Designing a minibinder against a bacterial DNA repair methyltransferase

The target is a bacterial methylated-DNA--[protein]-cysteine S-methyltransferase, which repairs DNA by moving a methyl group from a damaged base onto one of its own cysteines.

Target sequence: MLNCASLFESGLGIGVVQANGLGVCRVHLPVSDGSYLREFGDVPSSALTQRVAEMLKLYFKGERQAFDDIPVDLSAVTPFRRRMLELIRAVPFGEVWTYGQVAKAAGVPGAARAVGGAMAANPIPVIIPCHRVVAGDGRLTGFSAPGGIASKEYLLRVEHVEFKGQRIFLKK

The starting binder, 79 residues long: MTEDEERQLRALLAGFDMDEDDEPLTIEEGKFFALELVEIRRSTDDPQLIRLVRAAARRLLRRARPEDRARVRAILARQ

A model of the two together, with the target as the first chain:
Amino acid sequence: MLNCASLFESGLGIGVVQANGLGVCRVHLPVSDGSYLREFGDVPSSALTQRVAEMLKLYFKGERQAFDDIPVDLSAVTPFRRRMLELIRAVPFGEVWTYGQVAKAAGVPGAARAVGGAMAANPIPVIIPCHRVVAGDGRLTGFSAPGGIASKEYLLRVEHVEFKGQRIFLKK
Amino acid sequence: MTEDEERQLRALLAGFDMDEDDEPLTIEEGKFFALELVEIRRSTDDPQLIRLVRAAARRLLRRARPEDRARVRAILARQ
């Protein structure tokens, strides 16, 4: 089936969610330059993209959303990265895990860079919340979404995560 | 090469170079990235992607600790 898309507004500009017959396949974090309106404005929406776009609109206002039951299509990522992204999907709103905690949960302790690779491959940020994975000392490292570390910080502040300076306050 | 394939390869390269301190990869990381490259190689007949996978494999070996390179190379050869 054809890909569908819906736009959502935020304080950072316009974002996009795309879905196919398997589920949500792409989220584009908001940008302010109008490019997504030009690229996706004529793409048909679906009930799924409309629902998720409204959830993303509310999320960017700071409201918790239940993304964990949204169908997703991760078939474009390797099976190991899909396993990593599915573990990351379980990290709750307003909480963080470290790269090492994710690697341990995945059965590959000592492979924190593997987590970083899976996060860089994530086609559906927010729904799969890679921004909730941080360095063991609370630094916001290695994020390749548009806006880089600034986007990661913004998403964590949307979720009311506590900062000490530029570091996340990690609860023990 | 599709946009999805390009993104996946770019993500793999970002994983290699995630830490600017350029510490060598651990053996666990070297093995993981090697297995990932083998899987990508097996999933495609696109000559451009194959060339990029081979370049990534050479870069992976340079990032591995010297003592780990033989083991990483052995995994890469499973293609």
């Amino acid at each position: 089936m054809l890909n569908c898309a819906s736009l959502f507004e935020s304080g950072l500009g316009i974002g996009v969610v795309q879905a196919n017959g398997l589920g949500v396949c792409r989220v584009h974090l908001p940008v302010s330059d109008g490019s997504y309106l030009r690229e996706f404005g004529d793409v048909p929406s679906s009930a799924l993209t409309q629902r998720v776009a409204e959830m993303l609109k509310l999320y960017f206002k700071g409201e918790r959303q239940a993304f964990d039951d949204i169908p997703v299509d991760l078939s474009a990522v390797t099976p190991f990265r899909r396993r990593m992204l599915e573990l990351i999907r379980a990290v709750p709103f307003g909480e963080v895990w470290t790269y090492g905690q994710v690697a341990k949960a995945a059965g590959v302790p000592g492979a924190a860079r593997a987590v970083g690779g899976a996060m860089a491959a994530n086609p559906i940020p927010v729904i799969i919340p890679c921004h909730r994975v941080v360095a063991g000392d609370g630094r916001l490292t290695g994020f390749s979404a548009p806006g880089g570390i600034a986007s990661k910080e913004y998403l964590l502040r949307v979720e009311h995560v506590e900062f000490k300076g530029q570091r996340i306050f990690l609860k023990k | 090469m599709t946009e999805d394939e390009e993104r996946q390869l770019r993500a793999l390269l970002a994983g290699f170079d995630m830490d600017e301190d350029d510490e060598p990869l651990t053996i666990e990381e070297g093995k993981f990235f090697a297995l990932e490259l083998v899987e990508i190689r097996r999933s495609t007949d696109d000559p451009q992607l194959i060339r990029l996978v081979r370049a990534a494999a050479r870069r992976l070996l340079r990032r591995a600790r010297p003592e780990d390179r033989a083991r990483v190379r052995a995994i890469l050869a499973r293609q």

The site centres on two partly helical stretches of the target, A76 to R81 and V108 to P123. They offer the positively charged R81 and R113, the hydrophobic F80 and V108, and many small alanines and glycines.

All structures and binding outcomes here come from computation, not experiment. Each step makes a swap in the working design, the best binder so far.

The first step is F32L, in binder helix 2, where phenylalanine rests against target F80 and A114. Is this variant worse at binding than the starting design?

Prediction: No, it is far better, and it becomes the working design. Leucine keeps both partners and adds target V108, while binder M18 gains contact with target A112. The smaller, branched side chain probably fits this hydrophobic patch better than a flat ring.

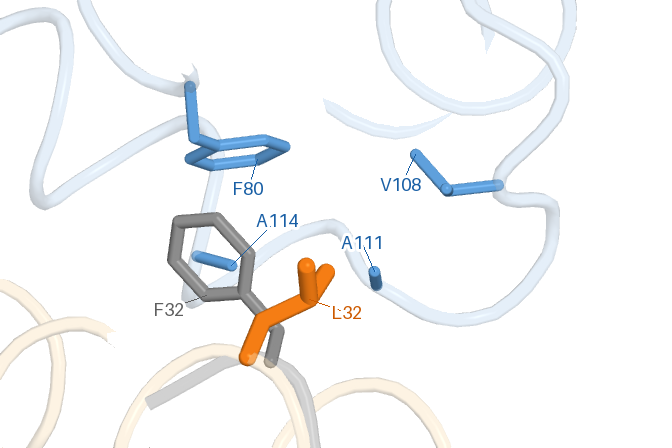
F32L with target F80, V108, A111 and A114, showing the old side chain in gray, the new one in orange and target residues in blue. Dashes in these pictures mark polar contacts in a single prediction; only those that persist from model to model count as bonds in the text.

Binder T26, in a loop, hydrogen-bonds to the backbone of target G110. After T26L, does the binder hold the target more or less avidly?

Prediction: Much less avidly, it seems, so threonine stays. The variant cannot be placed reliably on the target. Leucine has no hydroxyl, so the loop probably loses an anchor.

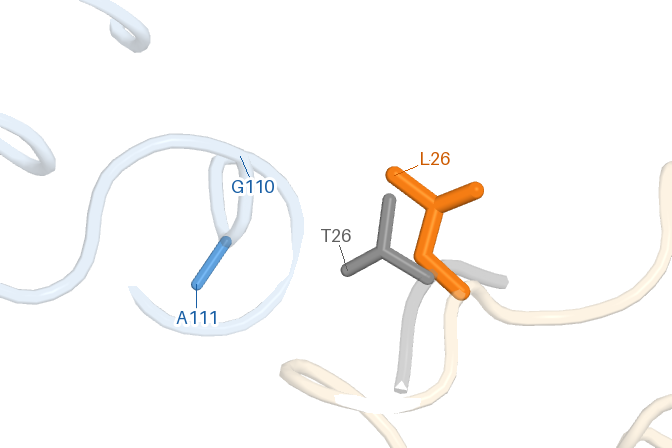
T26L beside target G110 and A111.

Binder G30, in helix 2, makes no lasting contact with the target. In which direction does G30A push binding?

Prediction: Sharply downward, and glycine is kept. Alanine makes no lasting contact either, so the contacts do not explain the loss.

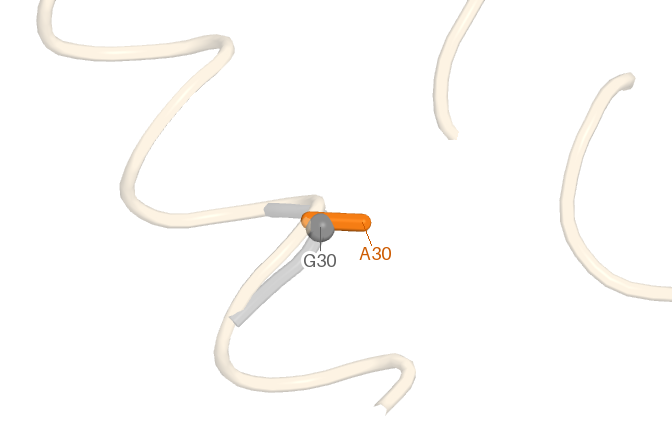
G30A, with no target residue near enough to draw.

Binder Q8, in helix 1, lies against target V77 and hydrogen-bonds to R81 through both backbone and side-chain interactions. Does Q8M strengthen or weaken the complex?

Prediction: It weakens it greatly and is dropped. Methionine retains only the backbone bond, and binder M18 loses target A112. Glutamine's polar amide likely suits the arginine better than a greasy chain does.

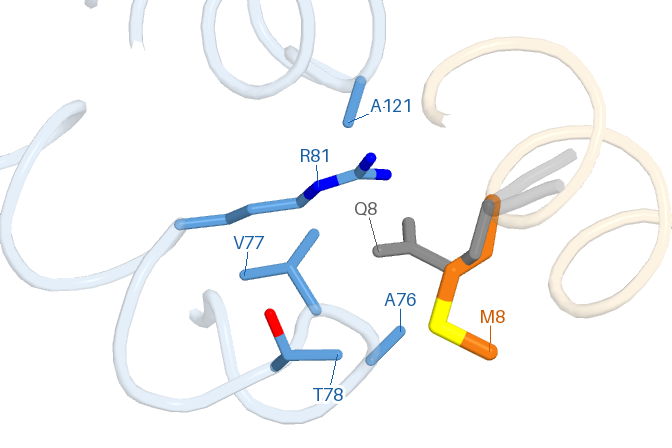
Q8M among target A76, V77, T78, R81 and A121.

Binder D22 is a loop residue with no regular target partner. Is D22G an improvement on the working design?

Prediction: No, a step backward, so aspartate remains. Glycine also finds no partner. It may make the loop too flexible, though the contacts give no answer.

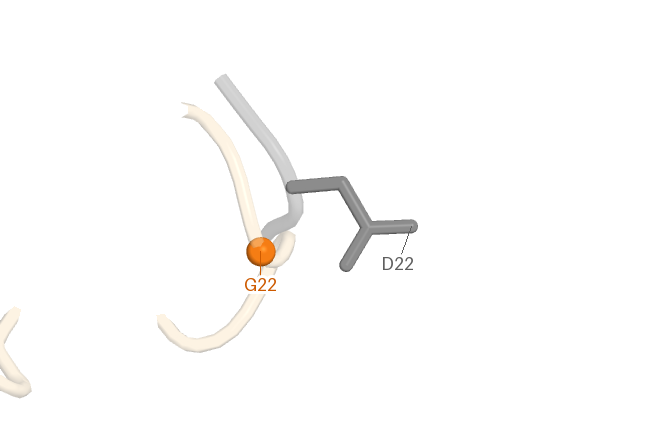
D22G, with the target too distant to be drawn.

Binder E29, in helix 2, nestles against target G110, A111 and R113, hydrogen-bonds to the backbone of A112 and R113, and forms a salt bridge with R113. Consider E29L. Does it raise, lower or preserve binding?

Prediction: It lowers it steeply, and glutamate stays. No dependable bound arrangement emerges. A carboxylate can both accept bonds from backbone amides at the start of a helix and pair with arginine, and leucine's inability to do either is the likely cause.

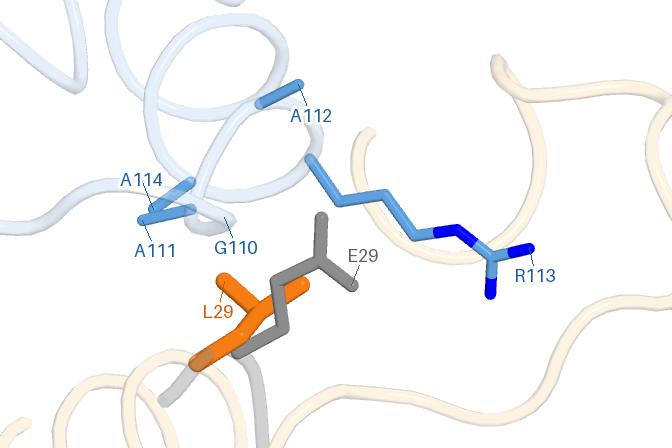
E29L with target G110, A111, A112, R113 and A114.

Binder F33, in helix 2, presses on target R113 and A114. Is the F33M variant worse at binding than the working design?

Prediction: Yes, far worse, so the ring is retained. The binder's position on the target becomes uncertain. A flat aromatic face may support the arginine in a way that flexible methionine cannot.

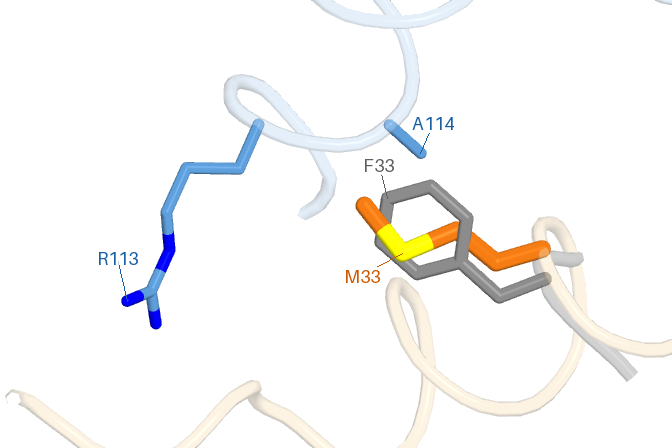
F33M next to target R113 and A114.

From the loop, binder M18 touches target Y99, A112 and R113. After M18L, does the binder bind more or less avidly?

Prediction: Far less avidly, it seems, and methionine stays. Leucine trades those partners for target G116 and F143. Hydrophobicity alone appears insufficient here, and methionine's longer, unbranched reach probably matters.

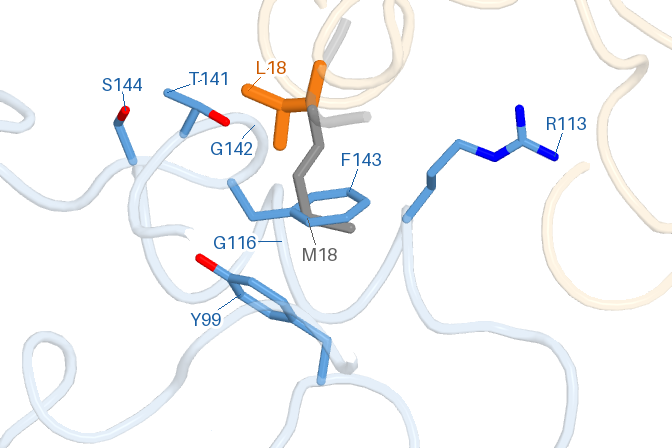
M18L amid target Y99, R113, G116, T141, G142, F143 and S144.

Binder A14, in helix 1, only grazes target A120. In which direction does A14I push binding?

Prediction: Upward, and the swap joins the working design. Isoleucine sits against A120. Elsewhere, binder E3 gains a salt bridge with target R26, and binder R7 meets target A121. The larger side chain plausibly fills a gap and helps seat the helix.

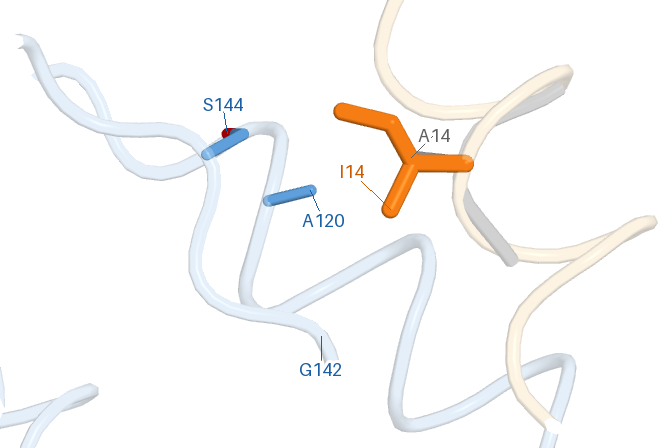
A14I facing target A120, G142 and S144.

Binder G15, also in helix 1, lightly brushes target R113 and G117. Does G15V strengthen or weaken the complex?

Prediction: It weakens it severely, so glycine remains. Valine contacts R113 and binder L12 meets target R81, but binder I14, M18 and E36 lose target A120, Y99 and F80, respectively. The added bulk seems to shift the surrounding interface.

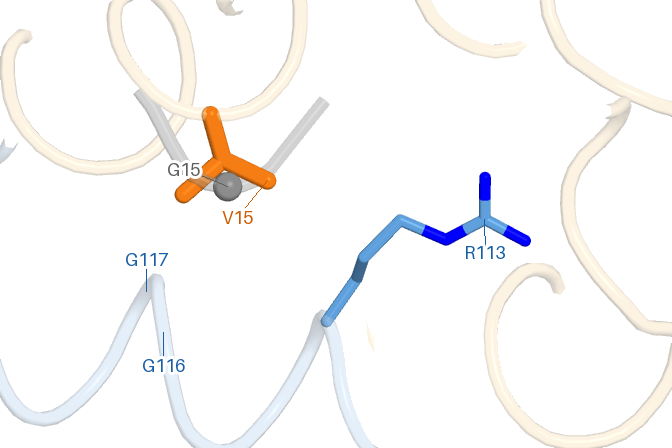
G15V near target R113, G116 and G117.

Binder E20, in the loop, has no consistent target contact. Is E20R an improvement on the working design?

Prediction: No, roughly equal, and it is not adopted. The arginine makes a backbone hydrogen bond with target R113, and binder D19 gains a salt bridge with target R139. These additions bring no clear benefit, perhaps because water competes for them.

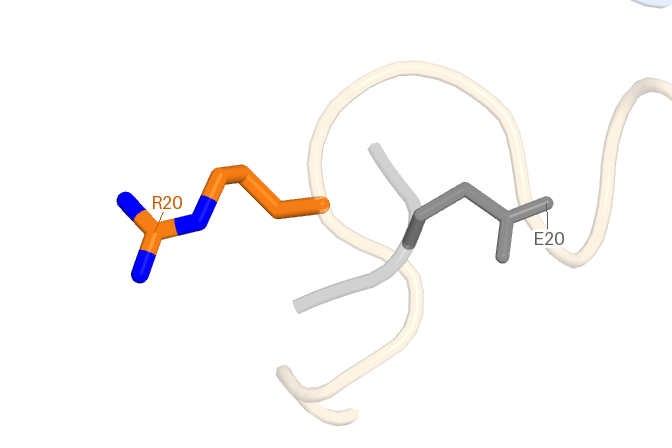
E20R, with no target residue within drawing range.

Binder E36, in helix 2, lies against target T78, F80 and R81, hydrogen-bonding to T78 and forming a salt bridge with R81. Consider E36F. Does it raise, lower or preserve binding?

Prediction: It lowers it greatly, and glutamate is kept. The variant has no trustworthy placement on the target. Even with target F80 nearby, a ring apparently cannot make up for the lost polar bonds.

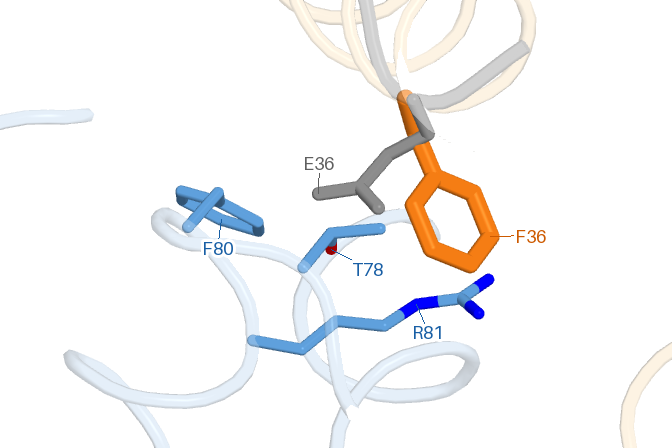
E36F laid onto the earlier design's pose, with target T78, F80 and R81.

Binder L25, in the loop, leans on target R113. Is the L25V variant worse at binding than the working design?

Prediction: Yes, much worse, so leucine stays. Valine still touches R113, but binder R7 loses its packing against target R26 and A121. The shorter side chain may alter how the binder sits, though the local contact does not explain so large a drop.

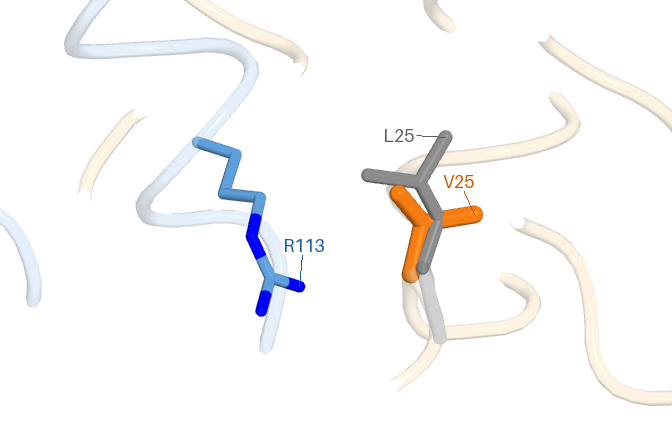
L25V alongside target R113.

Binder L12, in helix 1, scarcely reaches target R81. After L12T, does the binder bind more or less avidly?

Prediction: More avidly, it seems, and the swap is carried forward. Threonine hydrogen-bonds to R81, although binder R7 no longer rests on target R26. A hydroxyl is probably a better neighbour for the charged R81 than leucine's hydrocarbon.

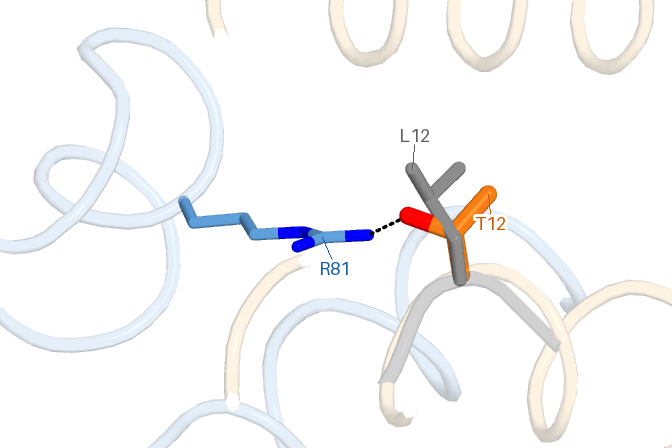
L12T with target R81.

Binder I40, in helix 2, has no persistent contact with the target. In which direction does I40L push binding?

Prediction: Nowhere much, and isoleucine stays. Leucine likewise makes no persistent contact, and binder E36 loses target F80 without clear cost. The two similar side chains appear interchangeable here.

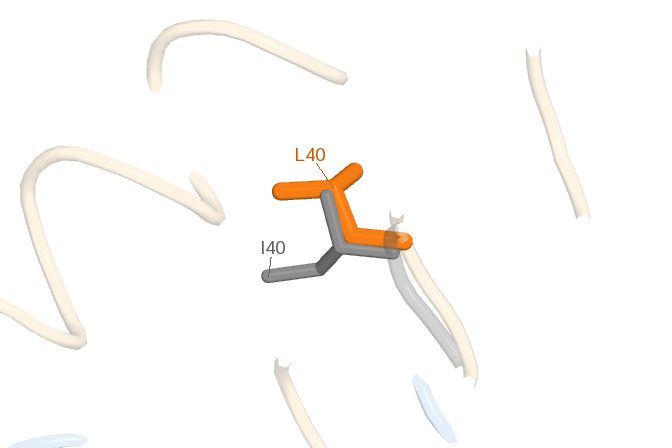
I40L, with no target residue close enough to show.

The best design overall is F32L+A14I+L12T. It is predicted to bind far better than the start, with a confidently modelled interface.

Its sequence: MTEDEERQLRATLIGFDMDEDDEPLTIEEGKLFALELVEIRRSTDDPQLIRLVRAAARRLLRRARPEDRARVRAILARQ

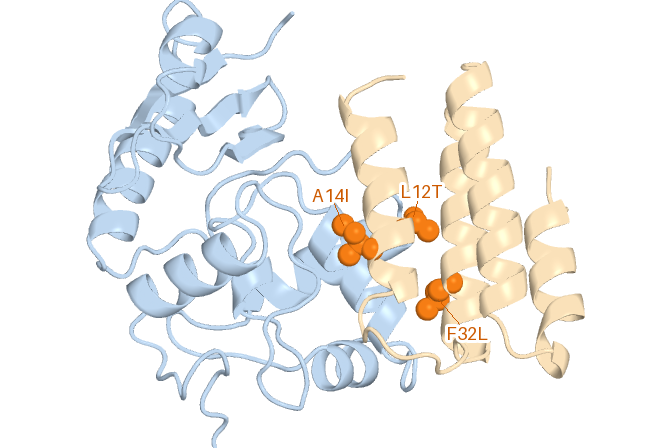
The whole final complex, with the target pale blue, the binder pale orange and the side chains of F32L+A14I+L12T as orange spheres.

What does this target want from a binder? The predictions favor well-matched partners around target R113 and R81. Near R113, that means a carboxylate at binder position 29, an aromatic ring at 33, methionine at 18 and leucine at 25, with threonine at 26 bonding to the nearby target backbone. Around R81, it means polar binder side chains: glutamate at 36, glutamine at 8 and threonine at 12. Branched hydrophobic residues are favored at binder positions 32 and 14, with leucine against target F80, V108 and A114, and isoleucine against target A120 and G142.

The predictions argue against making the binder's polar anchors hydrophobic, enlarging its G15 or G30, or putting glycine in place of its D22. Even mild swaps among the hydrophobic residues touching target R113 fare poorly, which suggests that shape matters there as much as chemistry.